Side-chain swaps in a minibinder against a HigA family antidote protein

The starting design is a helical minibinder of 88 residues, modelled against the HigA family addiction module antidote protein of a Chloroflexota bacterium. All structures and binding effects here are computed, and none has been measured.

Target sequence: MPTKTPPHPGRSLQRDCIEEFDLTIARTAEHLQVDEQVLTDVCHCRASITADLAVRIDMAFGGGADTWLAMQTAHDLAQARKSACEIKRIERAA

Starting design: GFLKLAEKYPGYDFEEYKNDPEKTLNFLVEILKKQEVKSPQDAAIMAKLIFYYVFLPDDDEIDEKKLDEIKKILSEEFIEELYKKLKQ

Co-folded model of the target and the binder:
Amino acid sequence: MPTKTPPHPGRSLQRDCIEEFDLTIARTAEHLQVDEQVLTDVCHCRASITADLAVRIDMAFGGGADTWLAMQTAHDLAQARKSACEIKRIERAA
Amino acid sequence: GFLKLAEKYPGYDFEEYKNDPEKTLNFLVEILKKQEVKSPQDAAIMAKLIFYYVFLPDDDEIDEKKLDEIKKILSEEFIEELYKKLKQ
């Protein structure tokens, strides 16, 4: 199976929530009661959706806080695996 | 999680799903049936996230054409039918 790098969910937040509802990032940040720069960074895939933000996104738009967070986790794990050096498994002595 | 279930489907062939609404519906119902889906809007967002996870290219660039095609597949009418099936 090919290696997958799941997309950052911020793309979906921007396209399928903010733009779909004819909002701007600024107006969305006001509604979500979060800092506009924080929301901008998430939408431009420069910062991760936190659990707090996932709950706020779910309340305003839906989709499930767990789902938003799971998508972010999947992206972040894939990115970390691409950058990781090799670390030896810690094993018991034979 | 439900993302592990999405990974077990062997089809990476977006064209097959693009052209077969019943296959697409069955795929999404199978993944979402154990999730708490409270509204058609929930279903729409979850379906889009699943499609992005399964069908977007590895590594990098958003293909805007593919994003637009995904939105066409997951039309309002399709999402209403998906939501109905999840509530059966």

Binder helix 4 sits at the centre of the interface. Its Ile45, Leu49 and Tyr53 cover a patch that includes target Phe61, Trp68, Met71 and Pro6, and its Tyr52 hydrogen-bonds to target Asp16. From helix 1, Phe2 and Leu3 rest on target Thr67, Ala70 and Met71. The loop after helix 4 follows the target's N-terminal segment, while helix 5 makes salt bridges to target Arg15 and Glu20. Each variant is built on the running best and compared with it.

1. F2R + Y53E + K71Y is far inferior to the starting design by the score. Binder Tyr53 lay against target Pro6 and Met71, which the glutamate hardly reaches. Arg2 trades packing on target Thr67 for a salt bridge to Asp66, and Tyr71 trades the bridge to target Glu20 for a hydrogen bond to Asp16. The new polar contacts apparently cannot repay these losses.

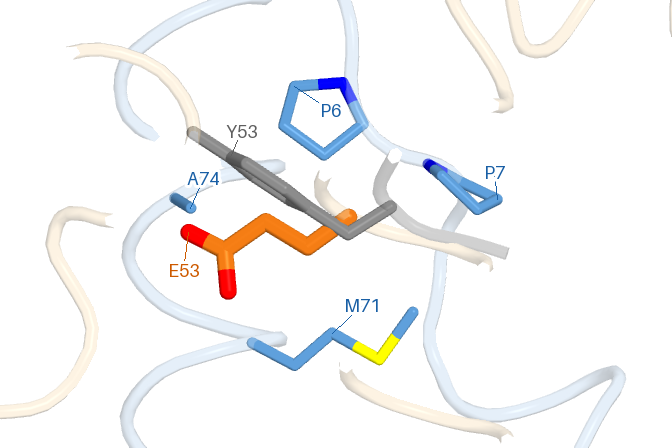
Y53E near target Pro6, Pro7, Met71 and Ala74, with the old side chain gray, the new one orange and target residues blue. Here and below, any dashes link polar atoms that lie close in one sampled model; the description keeps to bonds found in a majority of the models.

2. With L49F + F55Q, predicted affinity decreases sharply. No reliable binding pose emerges. Binder Leu49 had fitted against target Trp68 and Met71, whereas Phe55 only grazed target Lys4, so crowding by a rigid ring at 49 is the likelier explanation.

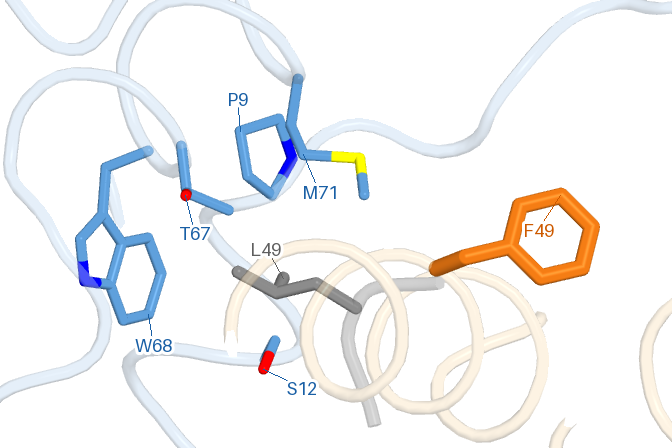
L49F laid onto the earlier design's pose, with target Pro9, Ser12, Thr67, Trp68 and Met71.

3. L49I + L56K + E64D is expected to be a weaker binder. Ile49 still touches target Trp68 and Met71, and Asp64 bridges both target Arg11 and Arg15. However, binder position 56 loses its backbone hydrogen bond to target Lys4, and Tyr52 lets go of target Asp16. Those losses may outweigh the extra charge pair.

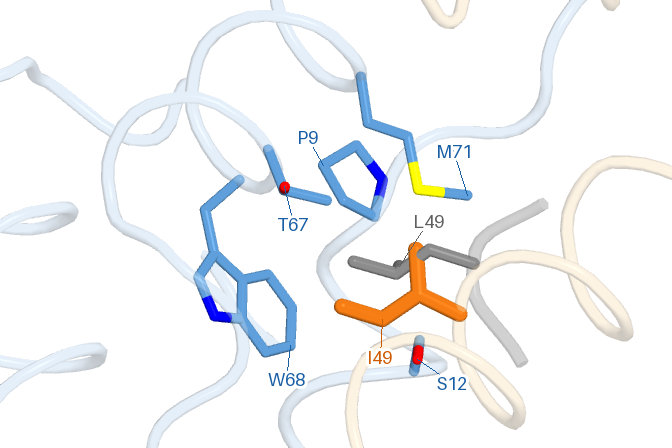
L49I beside target Thr67, Trp68 and Met71.

4. For P10R + I73V, predicted affinity is higher, and this becomes the running best. Binder Pro10 had no lasting target contact, but the long arginine reaches target Pro6. The binder's acidic loop also adjusts: Asp59 meets target Thr5 and Asp60 pairs with target Lys82, while Val54 and Leu56 give up contacts. Position 73 stays off the interface, making Arg10 the more plausible contributor, though it is not tested alone.

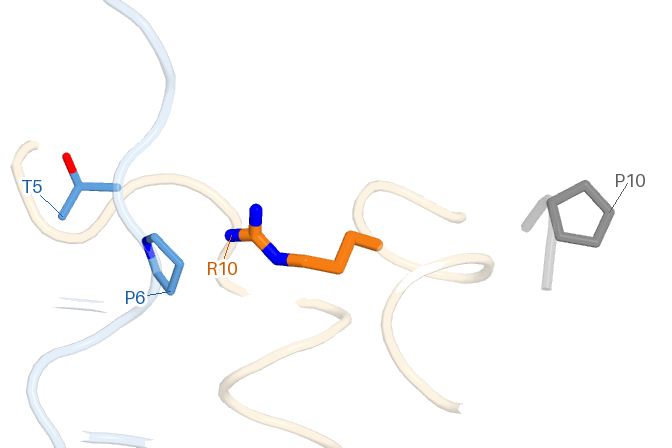
P10R with target Thr5 and Pro6, the old binder laid onto the new pose.

5. Y12A + D59E leaves predicted affinity about the same and is not kept. Binder position 12 has no regular target contact either way. Glu59 preserves the aspartate's hold on target Thr5, Pro7 and His8, losing Arg11 but hydrogen-bonding to His75, which may be an even trade.

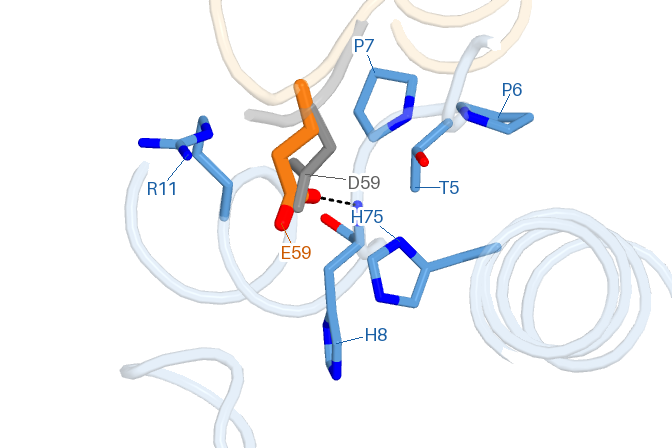
D59E among target Thr5, Pro7, His8, Arg11 and His75.

6. E7D + Y52K + D59E is computed to be favorable, and all three swaps join the running best. Binder Lys52 makes a salt bridge to target Asp16, where tyrosine offered a neutral hydrogen bond. Glu59 now engages target Lys4, Thr5 and Lys82, binder Asp58 pairs backbone to backbone with target Thr5, and Arg10 bonds to the target Lys4 backbone. Binder Asp60 and Asp68 lose their bridges, and Asp7 stays clear of the target. Since D59E came with no gain before, Lys52 or the combination may be responsible.

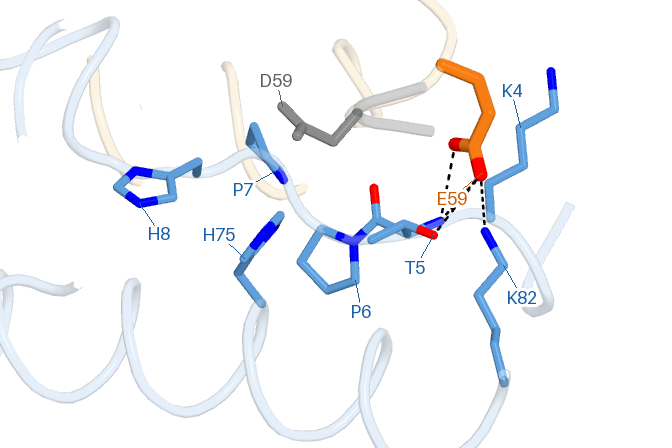
D59E with target Lys4, Thr5, His75 and Lys82.

7. G11I + D42E + Y53R is computed to be strongly unfavorable. The binder can no longer be placed with confidence, so any cause is conjecture. Arg53 puts a charge where tyrosine covered nonpolar target Pro6 and Met71. Glu42 lengthens an acid already close to target Asp58, and replacing binder Gly11 may strain its loop.

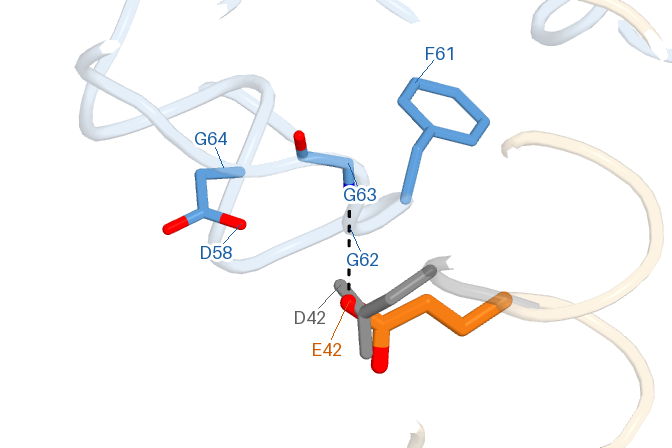
D42E near target Asp58, Phe61 and Gly63.

8. Predicted affinity is much lower for I45T + D60E + E61R. Binder Ile45 spanned target Cys17, Phe61, Gly62, Gly63 and Trp68. The smaller, polar threonine bonds to the Phe61 backbone but stops packing against that residue and Cys17. Reversing the charge at binder position 61 also removes a salt bridge to target Arg11. Both changes probably hurt, while position 60 stays marginal.

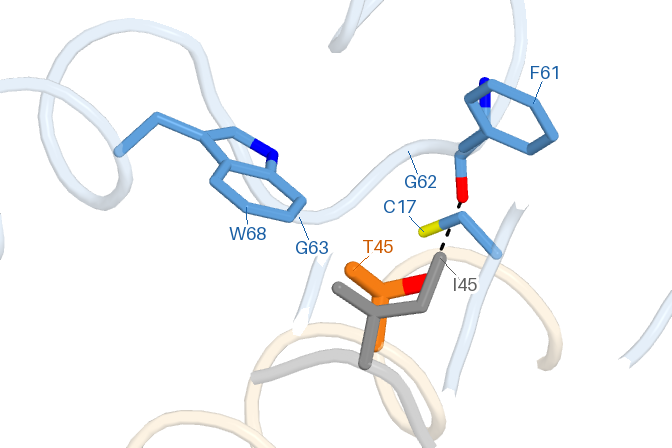
I45T against target Cys17, Phe61, Gly62, Gly63 and Trp68.

9. K18V + V29T + I62V is level with the running best by the score and is not carried forward. None of these binder positions holds a persistent target contact before or after, which fits the lack of change.

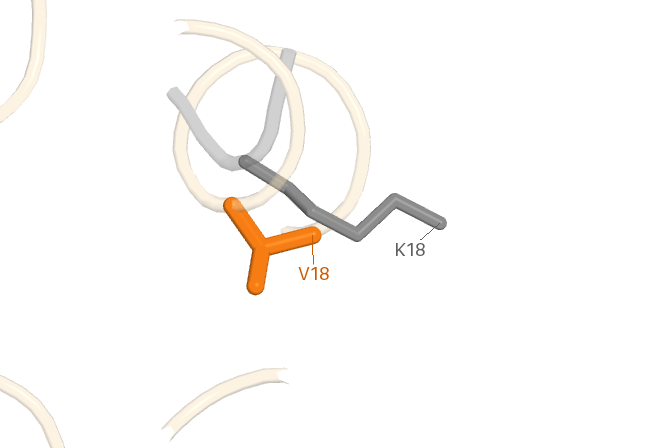
K18V, with no target residue near enough to draw.

10. Predicted affinity decreases with Q41L + P57E + L67M. The new side chains still lean on target Phe21, Lys4 and Arg15, respectively. Leucine, however, cannot reproduce the hydrogen bond from binder Gln41 to the target Phe61 backbone, and binder Glu59 detaches from target Thr5. These polar links seem worth more than the bond Lys52 gains to target Ser12.

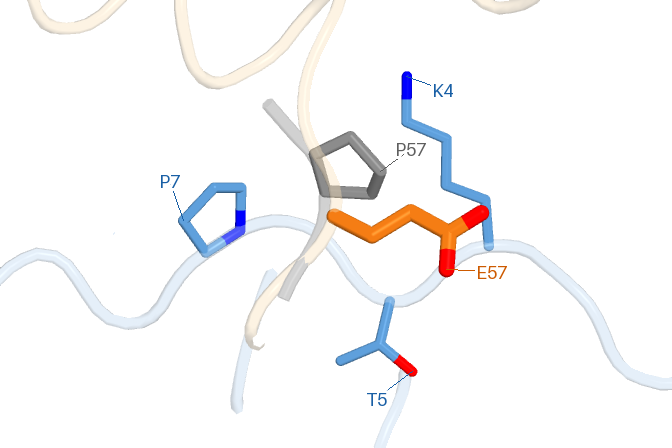
P57E beside target Lys4, Thr5 and Pro7.

11. Y53R + D58L is expected to be a far weaker binder. Arg53 finds no stable partner, leaving target Pro6 and Met71. Leu58 touches target Lys4 but gives up the aspartate's hydrogen bonds to the target backbone at Thr5 and His8. Binder Leu3, Arg10 and Ile45 also lose packing, suggesting a wider shift that new salt bridges from binder Lys38 and Lys48 cannot offset.

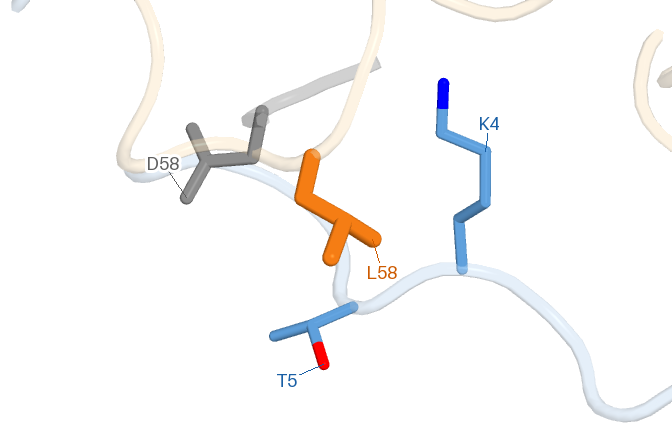
D58L with target Lys4 and Thr5, the old binder laid onto the new pose.

12. I45A + L49F + I50L is greatly inferior by the score. There is no dependable pose to inspect. Alanine would remove most of the binder side chain lying between target Phe61 and Trp68, and position 50 had only brushed target Met71. Both variants containing Phe49 so far lack a clear pose, which strengthens the suspicion that the ring does not fit.

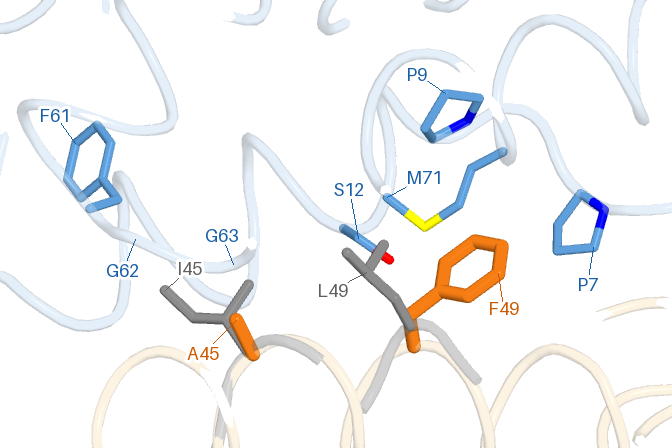
L49F and I45A with target Pro9, Ser12, Phe61, Gly63 and Met71.

13. With F2Y + L3E + K4E, predicted affinity is far lower. Binder Tyr2 stays on target Thr67 and adds a hydrogen bond to the Gly63 backbone, while binder position 4 remains out of contact. Glu3 keeps target Ala70 but loses Met71, and a carboxylate probably suits this greasy surface poorly. Binder Asp58 also loosens its hold on target Thr5 and Pro7.

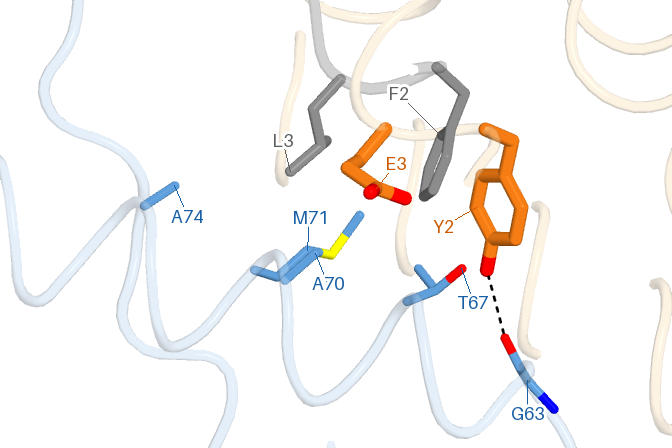
L3E and F2Y near target Gly63, Thr67, Ala70 and Met71.

14. K52H + E59R + L67D is computed to be unfavorable. Binder His52, likely neutral, bonds to target Ser12 in place of the salt bridge to Asp16. Arg59 loses the glutamate's links to target Lys4, Thr5 and Lys82, perhaps through repulsion by the lysines. Binder Asp67 does pair with target Arg15, but also brings negative charge close to Asp16.

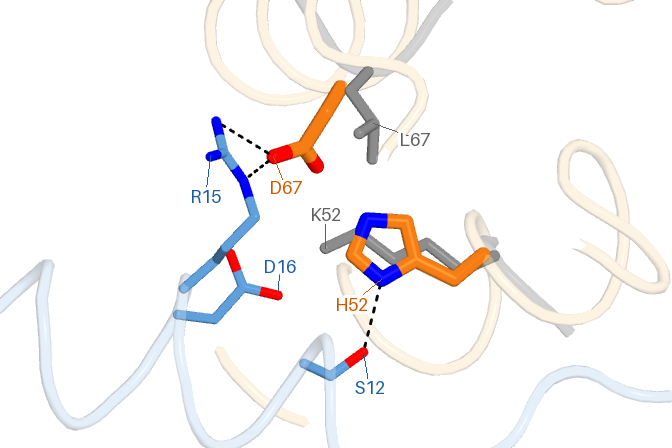
K52H and L67D facing target Ser12, Arg15 and Asp16.

15. Predicted affinity decreases steeply for K52H + L56M + D58S. Binder His52 again leaves target Asp16 for Ser12. Ser58 still touches target Thr5 but lacks the hydrogen bonds to the target backbone, and Met56 remains peripheral. Binder Tyr53 also slips off target Met71, so the drop may reflect several anchors weakening together.

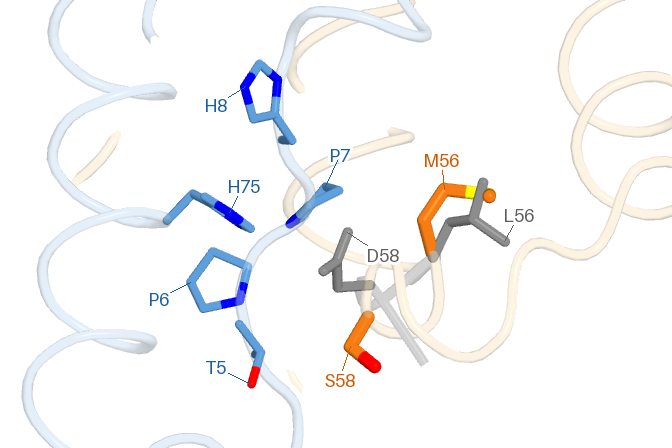
D58S and L56M along target Thr5, Pro6, Pro7 and His8.

16. L3A + L49I + E59S is much inferior by the score. Binder Ala3 is too short to cover target Ala70 and Met71, and Ser59 abandons target Lys4, Thr5 and Lys82. Ile49 keeps the leucine's partners and adds target Thr67, so the contacts point toward the two truncations. Still, both variants with Ile49 fall behind, and its branching may carry a cost.

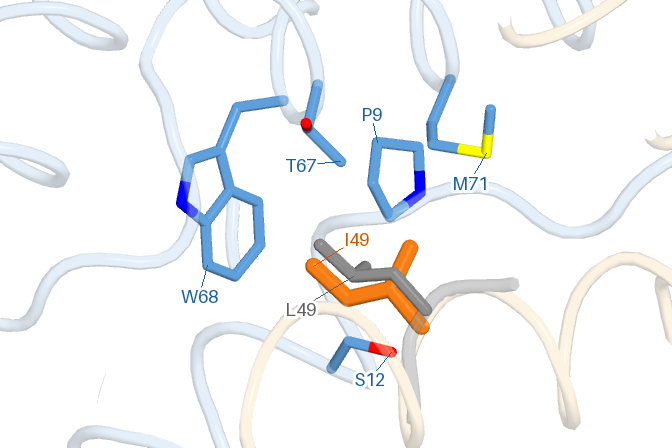
L49I with target Pro9, Ser12, Thr67, Trp68 and Met71.

17. K52R + P57I + E64D is expected to bind more weakly. The local contacts do not explain it: binder Arg52 and Asp64 retain the bridges to target Asp16 and Arg15, and Ile57 adds packing on target Thr5. The cost may be indirect, because binder Asp58 and Glu59 lose hydrogen bonds to the target backbone at His8 and Thr5.

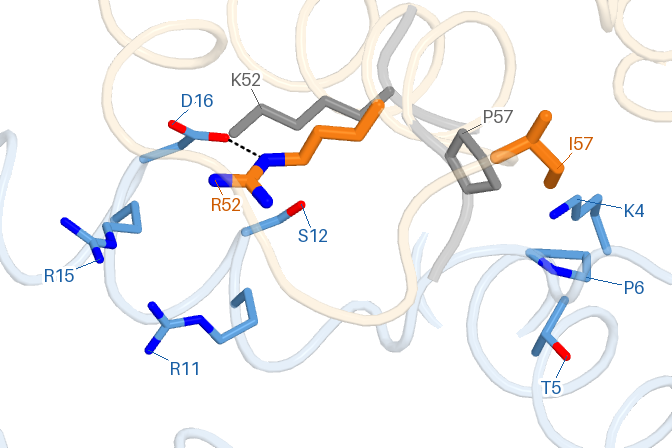
K52R and P57I with target Lys4, Thr5, Ser12 and Asp16.

18. For D58M + E59Y + E64Q, predicted affinity is lower. Neither Met58 nor Tyr59 of the binder stays engaged with the target. Gln64 reduces the salt bridge with target Arg15 to a hydrogen bond, and binder Glu61 loses its bridge to target Arg11. Removing three acids plausibly spoils the match to this basic surface.

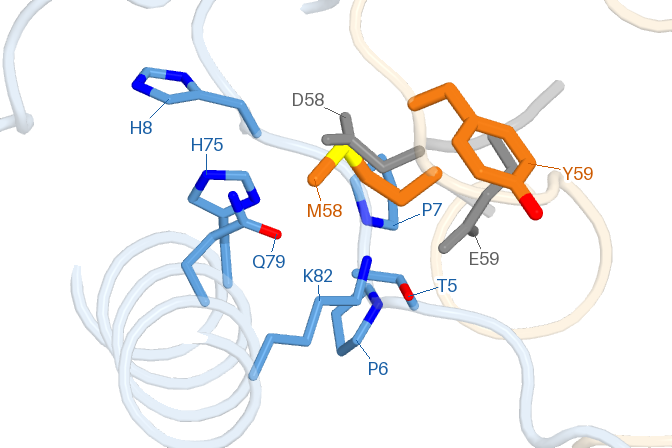
D58M and E59Y near target Thr5, Pro7, His8, His75 and Lys82.

The best design overall is variant 6, which carries E7D + P10R + Y52K + D59E + I73V relative to the start. Its predicted affinity is far higher than the starting design's, and its interface is modelled with confidence.

Final design: GFLKLADKYRGYDFEEYKNDPEKTLNFLVEILKKQEVKSPQDAAIMAKLIFKYVFLPDEDEIDEKKLDEIKKVLSEEFIEELYKKLKQ

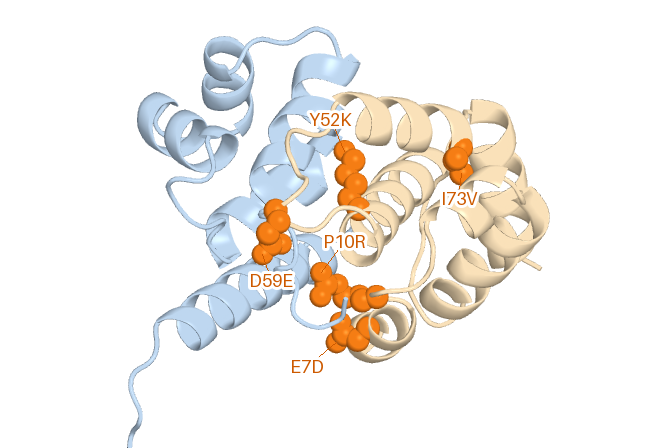
The final complex, target pale blue and binder pale orange, with side chains that differ from the start as orange spheres.

Because the swaps come in groups, what this target wants at any single position is an inference. The predictions favor a closely fitted nonpolar centre: binder Ile45 against target Phe61 and Trp68, Leu49 against Trp68 and Met71, and Tyr53 against Pro6 and Met71, flanked by binder Phe2 and Leu3. Variants that shrink position 3 or 45, put a charge at 3 or 53, or place phenylalanine at 49 are all computed to be much weaker.

Around that centre, the predictions favor binder Lys52 opposite target Asp16, Gln41 bonding to the target Phe61 backbone, and Arg10 reaching target Lys4 and Pro6. They also favor acids at binder 58, 59, 61 and 64, which hold the target's N-terminal backbone and pair with its Lys82, Arg11 and Arg15. On this evidence, avoid neutralizing or reversing those charges, and be wary of any new contact that comes at the expense of the central packing or the loop's hydrogen bonds.